# Mutating an antibody Fv against ApaG

The binder covers a stretch of β-strands and adjoining loops on ApaG, a Co2+/Mg2+ efflux protein from Flavobacteriia. This surface mixes hydrophobic side chains with charged ones and exposed backbone.

Target sequence: MTQITALTEGVLIRVSTQFRADVSQTTDSSYFFSYRIDIENQNQFTVQLLHRDWFIFDSLNPTIHVSGEGVVGQQPILESGELYQYTSGCELKSEMGSMHGFYTFKNMETGQLFKVDIPVFQLNFPGKLN

Starting Fv: VH: EVQLVQSGAEVKKPGESLKISCKGSGYSRIGYWFGWVRQMPGKGLEWMGIIYPLSSETRYSPSFQGQVTISADKSITTAYLQWSSLKASDTAMYYCARSTDDNPYHLQYWGQGTLVTVSS VL: DIVMTQTPLSSPVTLGQPASISCRSSQSLETVLGINRLSWLQQRPGQPPRLLIYKGSNRASGVPDRFSGSGAGTDFTLKISRVEAEDVGVYYCMQYDDDSATFGGGTKVEIK

The predicted pose of the binder on its target:
């Protein structure tokens, strides 16, 4: 598993991906990937994740923007040093694509909103599976 | 286009067990939730609960907590609603629904319904 | 628990005329980001529910522009600008939070 990281405004994002052969139907152009997001608050103040914005590139489809509240139906509050993990998935029509985006966080001490980058990561079919 | 196909109608007696299914097909850009909704004869809609198949995380309405079990298969395409011991008051239409993404709040896709009749 | 109250219970409407359905919640449904956690669903006779409006005012895919949602906080309205025969059915508002959802009691729209 390849892990991609980014640090924005004291919030560390780690992304790991996995091709899901058990869910995919490659003969019908269905390539399913899971991604795990690890979020660590390295600030001295508490933060809350409120919103996510994803930009999804699929080499055989138009790029799309997925925008919504929280992650997997949660708006986690992270105290200083706290970690949060979740898993989601993405289905491509092609063997390759990528995702990137940002989270909108709230500084719970000041009430100010700030964006945290989600680094670009690849969603590539691992090739021949004999 | 996502399509949800539910298992067929059921006629049961009180005390029997039952597991009904909802199978999704079609393209989905991102992970999704299944939800179950009850509609008793001549009544409105009741939210029962949801499942995130990728993690098996479930959330139940307080009215249904401990009354039913929501589950999903390993391939994440099928959700289930299960009773260990049916009551006559379980007679209803049961709809499944599915979100467009990993946010459970917007249930865009709906199954045709499964009529469950429980009578002695 | 959040209580959702819909009015009217029944709305007989002349074909081609507007209809207006109200939904009131016992608590504000507006988030800190200004998102109203309210949906409107349509259920035609003998059919499953259909999503019409989400986030208070956004039309779902495939929904005609004669349907519109408005309101914020505790008071929300679904309007049908010109009722067609296919619009007969029961309309439900639905609120959601992180853990659960609640439907309103429904409003029956019928042609008089």
């Amino acid at each position: 598993m390849t892990q991609i990281t980014a640090l924005t405004e004291g919030v560390l994002i780690r992304v790991s991906t996995q091709f899901r052969a058990d869910v995919s139907q490659t003969t019908d152009s269905s390539y399913f990937f899971s991604y795990r997001i690890d979020i660590e608050n390295q600030n001295q103040f508490t933060v809350q994740l409120l919103h996510r914005d994803w930009f999804i590139f699929d080499s055989l489809n138009p790029t799309i923007h997925v925008s919504g509240e929280g992650v997997v139906g949660q708006q986690p509050i992270l105290e200083s040093g706290e970690l949060y993990q979740y898993t989601s998935g993405c289905e491509l029509k092609s063997e390759m694509g990528s995702m990137h985006g940002f989270y909108t966080f709230k500084n719970m001490e000041t009430g100010q909103l700030f964006k945290v980058d989600i680094p670009v990561f690849q969603l590539n079919f691992p090739g021949k599976l004999n | 286009e996502v399509q949800l196909v539910q298992s067929g109608a059921e006629v049961k007696k009180p005390g029997e067990s039952l597991k009904i299914s909802c199978k999704g097909s079609g393209y989905s850009r991102i992970g999704y939730w299944f939800g179950w909704v009850r509609q008793m004869p001549g009544k409105g809609l009741e939210w029962m609960g949801i499942i995130y198949p990728l993690s098996s995380e479930t959330r139940y309405s307080p009215s249904f907590q401990g009354q039913v079990t929501i589950s999903a298969d390993k391939s994440i395409t099928t959700a289930y609603l299960q009773w260990s011991s049916l009551k006559a008051s379980d007679t209803a239409m049961y709809y499944c629904a599915r979100s467009t993404d990993d946010n459970p709040y917007h249930l865009q896709y709906w199954g045709q319904g499964t009529l469950v009749t429980v009578s002695s | 628990d959040i209580v959702m109250t819909q009015t009217p219970l029944s709305s007989p409407v002349t074909l081609g005329q507007p209809a207006s359905i109200s939904c009131r919640s016992s608590q504000s449904l507006e988030t800190v980001l200004g998102i109203n956690r309210l949906s409107w669903l349509q259920q035609r006779p003998g059919q499953p529910p259909r999503l019409l409006i989400y986030k208070g005012s956004n039309r779902a895919s495939g929904v005609p522009d004669r349907f519109s949602g408005s309101g914020a906080g505790t008071d929300f309205t679904l309007k049908i600008s010109r009722v067609e025969a296919e619009d007969v059915g029961v309309y439900y508002c639905m609120q959601y939070d992180d853990d659960s959802a609640t439907f309103g009691g429904g409003t029956k729209v019928e042609i008089k």

Binder residues are labelled heavy or light, and all others belong to the target. Numbering is sequential along each chain. At the start, CDR-H1 lies along Gly89 and Glu91, CDR-H2 covers Phe32, Val72 and Ser88, CDR-H3 reaches Arg52, and CDR-L1 meets Leu50 and Glu69. All structures, gains, losses and neutral effects are computational estimates, not measurements. Each candidate is built from and compared with the reference, the best design so far.

1. Heavy N103S + light D98L is predicted to improve binding. Heavy Asn103 only grazes Arg52, whereas serine hydrogen-bonds to it. Light Leu98 rests against Gly73, Gln74 and Gln75, a loop the aspartate hardly reaches. Either change may outweigh the lost hydrogen bond from light Tyr96 to Glu69. This candidate becomes the reference.

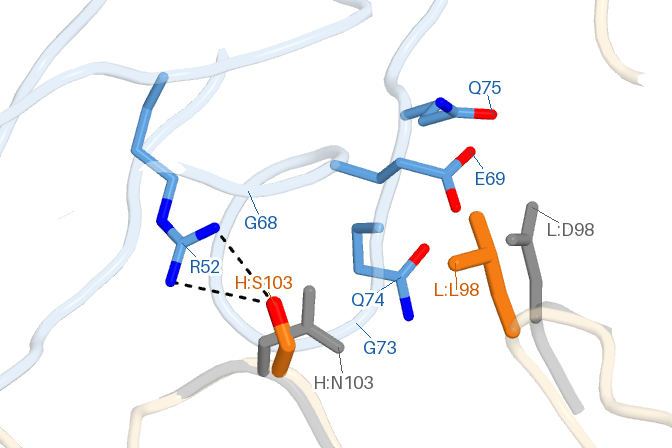
Light D98L and heavy N103S, with old side chains gray, new ones orange, and target Arg52, Glu69 and Gly73 to Gln75 blue. Only one of the repeated predictions is pictured each time, with dashes for its possible hydrogen bonds; only those that persist from model to model count as bonds in the text.

2. Heavy R29F + light Y96N is flagged for a large predicted affinity loss. Heavy Arg29, in CDR-H1, lies against Ile56 and Ile64 and hydrogen-bonds to the backbone of Ile56 and Pro62. A phenyl ring cannot make those bonds. Neither new residue holds a contact, and the binder shifts.

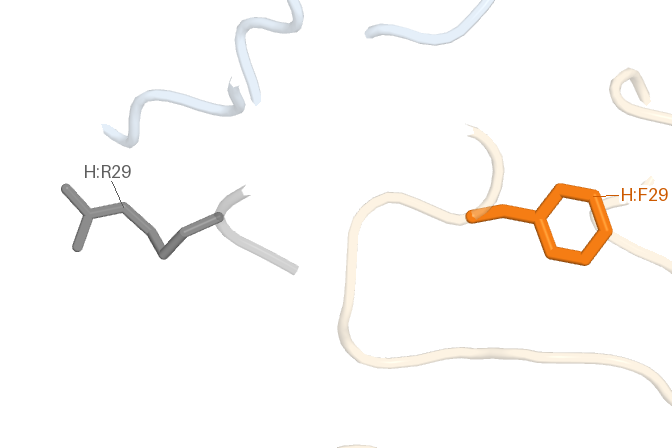
Heavy R29F, with the old binder laid onto the new pose and no target residue close enough to draw.

3. Following heavy S28D+Y52R+D101S, the binder is expected to bind far more weakly. In the reference, heavy Tyr52 touches Val72 and hydrogen-bonds to Ser88, while heavy Asp101 forms a salt bridge with Arg52. Removing both side chains is a plausible cause, but the candidate cannot be placed reliably on the target.

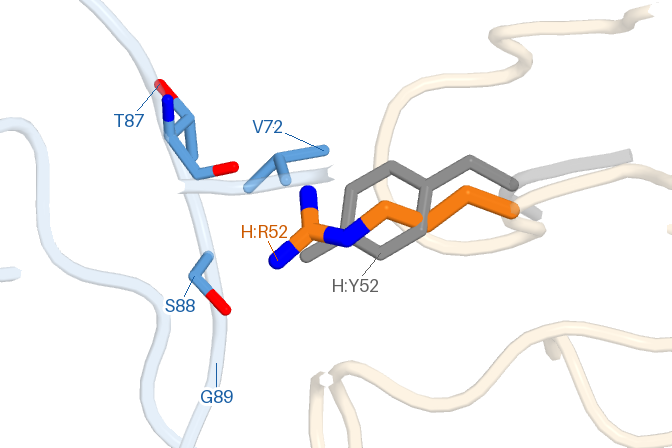
Heavy Y52R laid onto the earlier pose, beside Val72, Thr87, Ser88 and Gly89.

4. Heavy Y52V+P104Y seems, in the model, to diminish affinity sharply. Valine at heavy 52 loses the contacts with Val72 and Ser88. Heavy Tyr104 keeps the proline's contact with Gly73 and adds Glu69 and Gln75, but light Arg37 stops packing against Glu69. The added contacts apparently do not repay the losses.

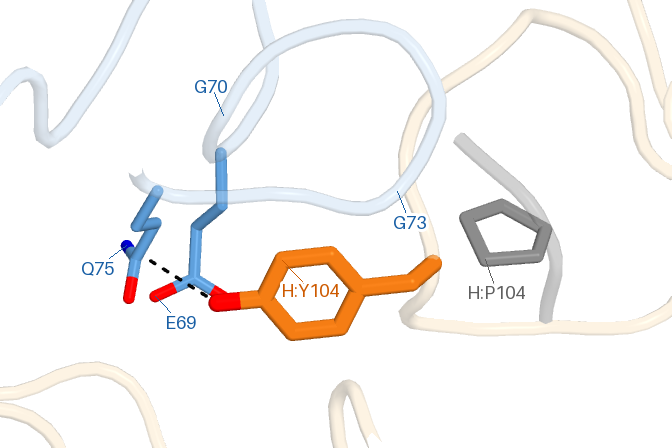
Heavy P104Y beside Glu69, Gly70, Gly73 and Gln75.

5. With heavy R29I+P104Y + light L98S, predicted affinity falls far below the reference. Heavy Ile29 lacks the arginine's hydrogen bonds, and the small light Ser98 only brushes the loop that leucine covers. Heavy Tyr104 meets Glu69, and light Arg37 again loses its packing there, suggesting competition for space.

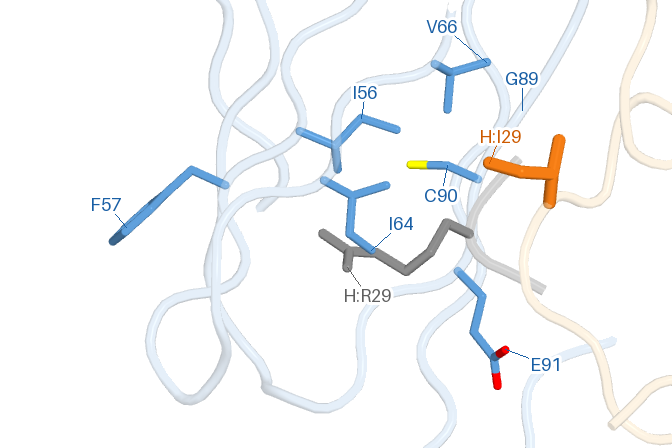
Heavy R29I near Ile56, Ile64, Val66 and Glu91.

6. The model reports greatly impaired binding for heavy Y27R+L54N+D102Y. The mutations remove a ring lying against Glu91 and Lys93, a leucine against Phe32 and Ser88, and a carboxylate paired with Arg52. No reliable pose emerges, so the new contacts are unknown.

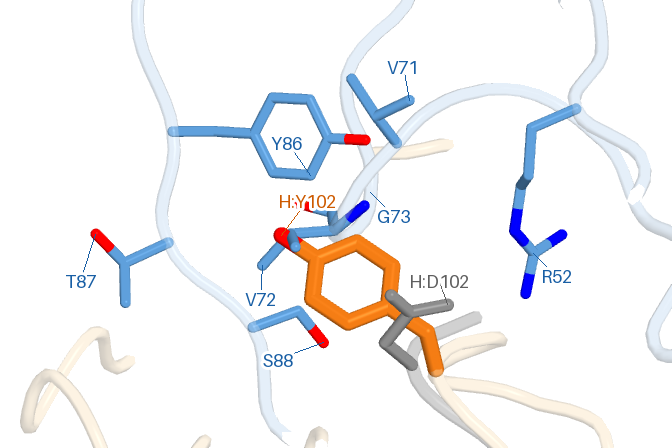
Heavy D102Y laid onto the earlier pose, near Arg52, Val72 and Ser88.

7. Heavy R59T+D102Q is flagged for a large computed drop in affinity. Threonine at heavy 59, in CDR-H2, loses the arginine's hydrogen bond to the Gly73 backbone. Heavy Gln102 touches Arg52 and Val72 but gives up the salt bridge and the Ser88 hydrogen bond. A neutral amide may be a poor substitute beside Arg52.

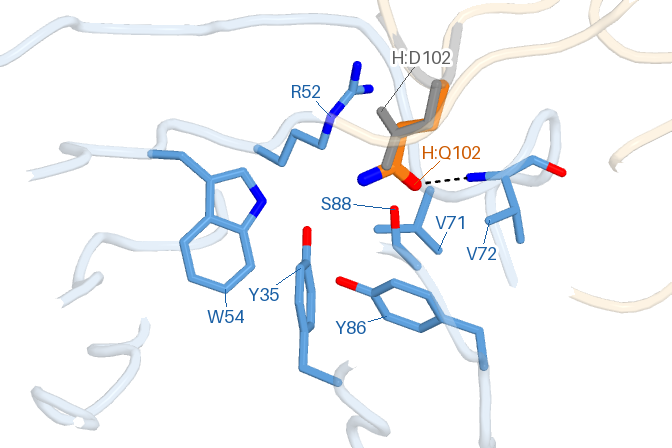
Heavy D102Q among Tyr35, Arg52, Trp54, Val72 and Ser88.

8. Following heavy S28G+D102R+P104L, predicted binding is much weaker. The binder adopts a different pose, in which heavy Gly28 and heavy Arg102 hold no contact and heavy Leu104 skims Asp22 and Val23. Replacing a partner of Arg52 with another positive charge may drive the rearrangement.

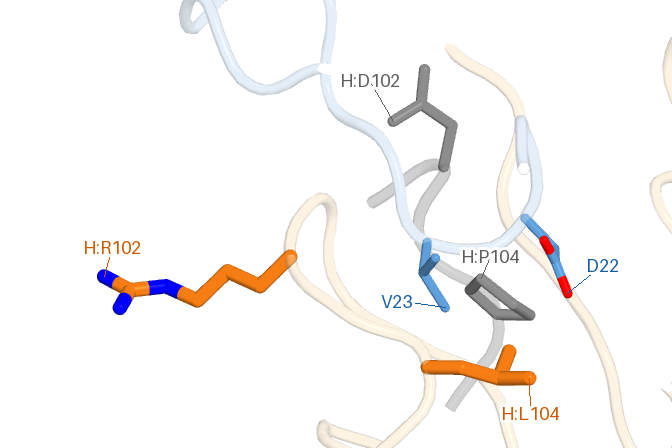
Heavy D102R and P104L with Asp22 and Val23, the old binder laid onto the new pose.

9. Heavy D101S + light L98Y appears to reduce modelled affinity greatly. Heavy Ser101 hydrogen-bonds to Arg52 but lacks the aspartate's salt bridge and Val66 contact. Light Tyr98 loses hold of the Gly73 to Gln75 loop, perhaps because its ring fits less well than leucine.

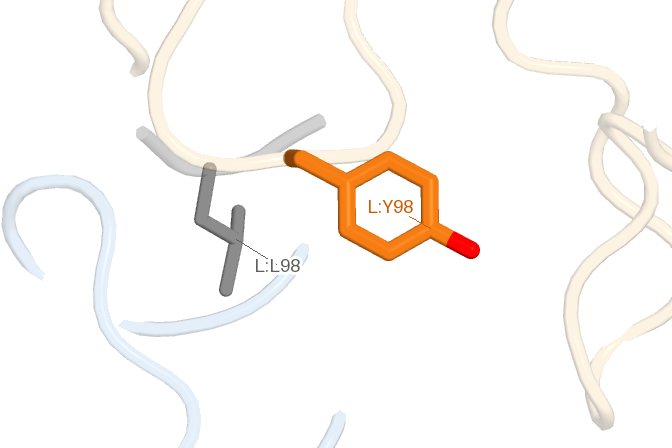
Light L98Y, with the old binder laid onto the new pose and no target residue within drawing range.

10. With heavy T100L, predicted affinity rises above the reference. Neither threonine nor leucine at this CDR-H3 position makes a lasting target contact, and heavy Asp102 loses its packing against Val72, so the contacts do not explain the gain. This candidate becomes the reference.

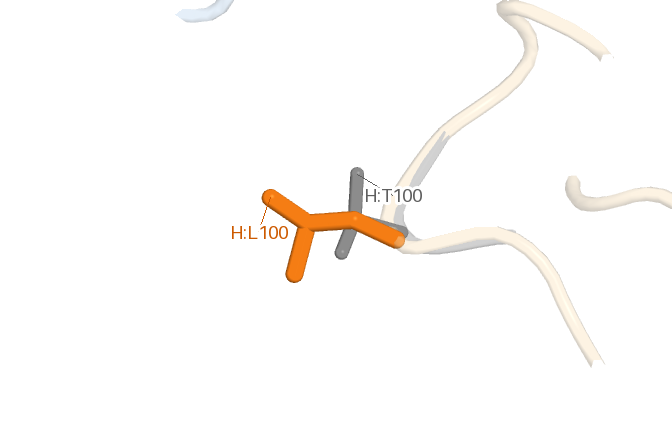
Heavy T100L, with no target residue near enough to draw.

11. The model reports essentially unaltered binding for light D99T. Neither side chain at this CDR-L3 position engages the target, which fits a neutral result. The mutation is not carried forward.

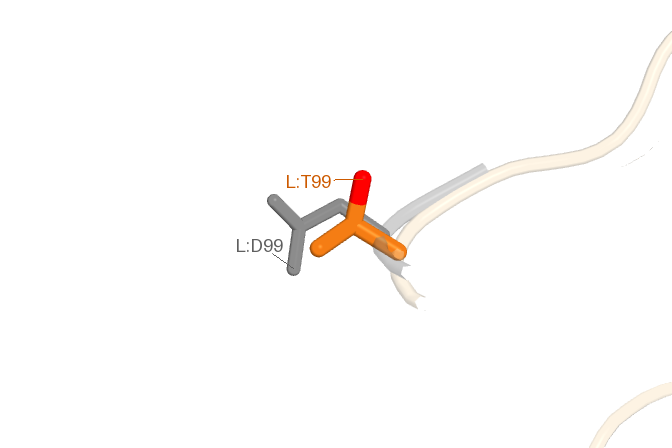
Light D99T, with no target residue within drawing range.

12. Heavy L54V is flagged for a predicted affinity loss. Valine still touches Phe32 and Ser88, and some packing is gained elsewhere, but heavy Asp102 loses its hydrogen bond to Ser88. The shorter, β-branched side chain may seat CDR-H2 less favorably.

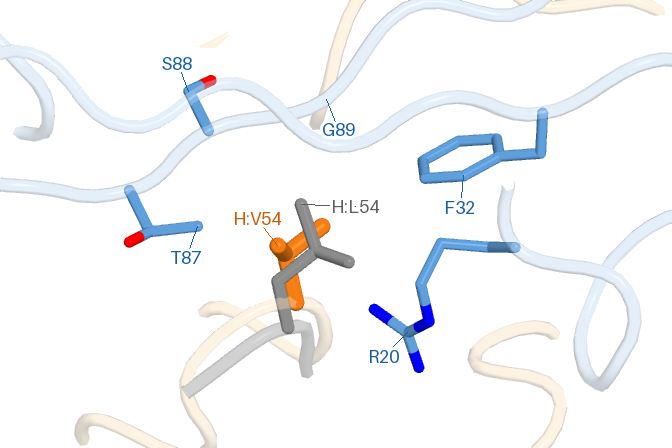
Heavy L54V beside Arg20, Phe32 and Ser88.

13. Following heavy S103M, the binder is expected to bind more weakly. Methionine has no hydroxyl to replace the serine's hydrogen bond with Arg52, and it only grazes Arg52 and Glu69. Because the mutation stands alone, it suggests that this small polar contact is useful.

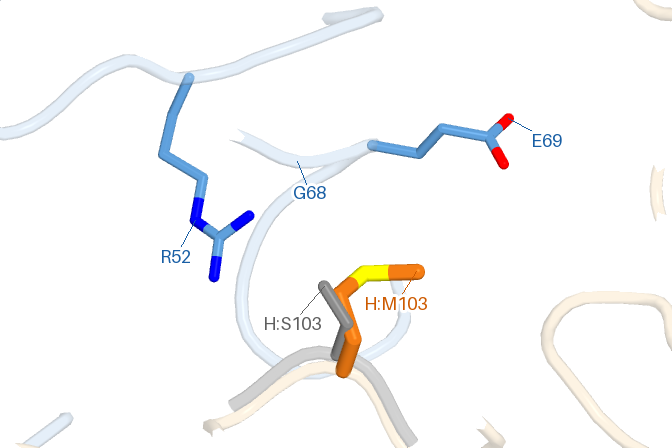
Heavy S103M near Arg52, Gly68 and Glu69.

14. Heavy S28I+D102E + light V32E seems, by computation, to enhance affinity. Heavy Ile28 keeps its backbone hydrogen bond to Glu91 and adds packing against Phe32 and Glu91. Heavy Glu102, one methylene longer than aspartate, retains the Arg52 salt bridge and Ser88 hydrogen bond while reaching Tyr35 and Val72. Light Glu32 stays against Leu50 and gains a salt bridge with Lys106. Their contributions cannot be separated, and all three enter the reference.

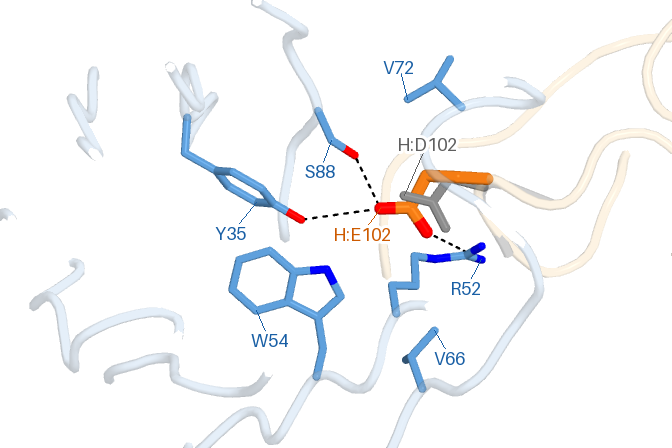
Heavy D102E among Tyr35, Arg52, Trp54, Val66, Val72 and Ser88.

15. With heavy I28S+S103N + light E32V, computed affinity drops far below the reference. These returns to the starting residues remove, respectively, packing against Phe32, a hydrogen bond to Arg52 and the Lys106 salt bridge. Heavy Asp101 also loses its bridge to Arg52. Heavy Glu102 remains but apparently cannot compensate.

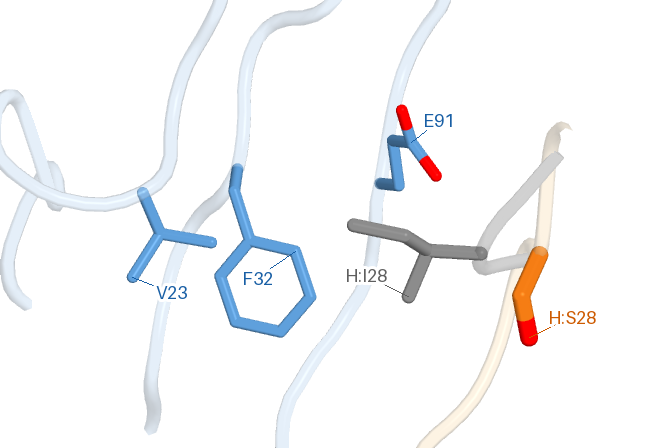
Heavy I28S beside Val23, Phe32 and Glu91.

16. The model reports severely impaired binding for heavy I28H + light L33Y+R37H. Heavy His28 loses the contact with Phe32, and light Tyr33 keeps Leu50 but loses His51. Light His37 hydrogen-bonds to Glu69 where arginine forms a salt bridge, probably a poor trade given that histidine is mostly uncharged.

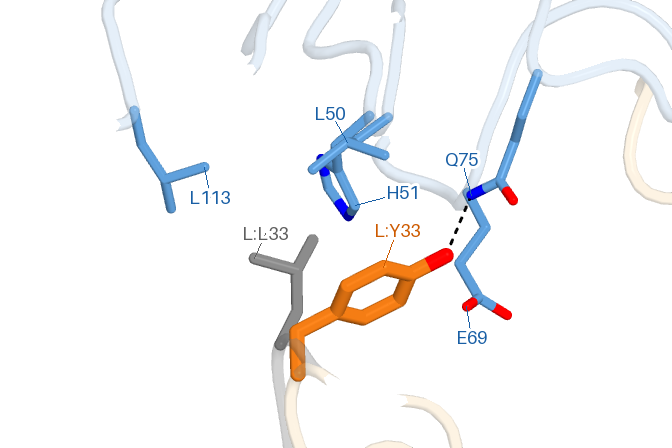
Light L33Y near Leu50, His51, Glu69 and Leu113.

17. Heavy D101I+S103K is flagged for a large predicted loss of affinity. Heavy Ile101 preserves the Val66 contact but cannot form the Arg52 salt bridge. Heavy Lys103 loses the serine's hydrogen bond and brings positive charge near Arg52, a likely mismatch. Heavy Ile28 also loses its packing.

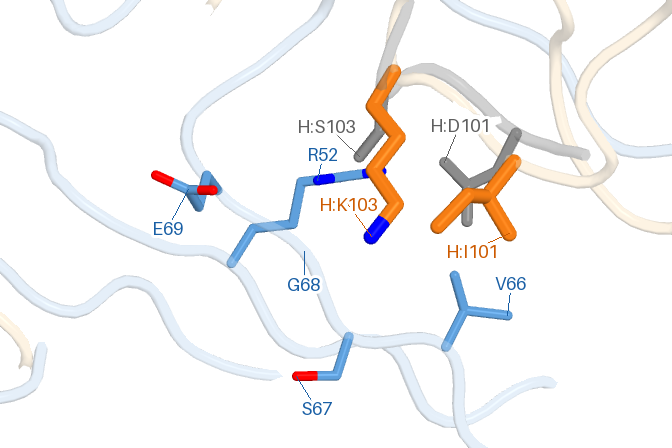
Heavy D101I and S103K beside Arg52 and Val66 to Glu69.

The best design is candidate 14, which carries heavy S28I+T100L+D102E+N103S and light V32E+D98L. It is predicted to bind far better than the starting Fv, and its interface is modelled with confidence.

Final Fv: VH: EVQLVQSGAEVKKPGESLKISCKGSGYIRIGYWFGWVRQMPGKGLEWMGIIYPLSSETRYSPSFQGQVTISADKSITTAYLQWSSLKASDTAMYYCARSLDESPYHLQYWGQGTLVTVSS VL: DIVMTQTPLSSPVTLGQPASISCRSSQSLETELGINRLSWLQQRPGQPPRLLIYKGSNRASGVPDRFSGSGAGTDFTLKISRVEAEDVGVYYCMQYDLDSATFGGGTKVEIK

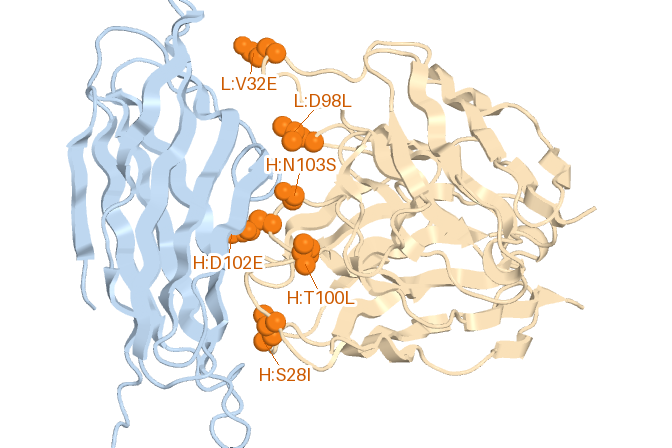
The final complex, with the target pale blue, the binder pale orange and side chains that differ from the start as orange spheres.

The predictions favor an acidic, polar CDR-H3 around Arg52: aspartate at heavy 101, glutamate at heavy 102 and serine at heavy 103. They also favor complementary charges in CDR-L1, with light Glu32 facing Lys106 and light Arg37 facing Glu69.

Around these pairs, aliphatic side chains supply packing: heavy Ile28 and heavy Leu54 at Phe32, light Leu33 at Leu50 and His51, and light Leu98 along Gly73 to Gln75. Heavy Tyr52 offers a ring to Val72 and a hydrogen bond to Ser88, while heavy Arg29, heavy Gly31 and heavy Arg59 bond to the target's backbone. Leucine is preferred over threonine at heavy 100, for no evident contact reason.

The predictions disfavor removing acids or adding bases near Arg52, shortening heavy Leu54, and placing aromatic rings at heavy 29, heavy 104, light 33 or light 98. Single mutations support the preferences at heavy 54, 100 and 103. The other preferences are inferred from combined mutations or contacts alone and are less certain.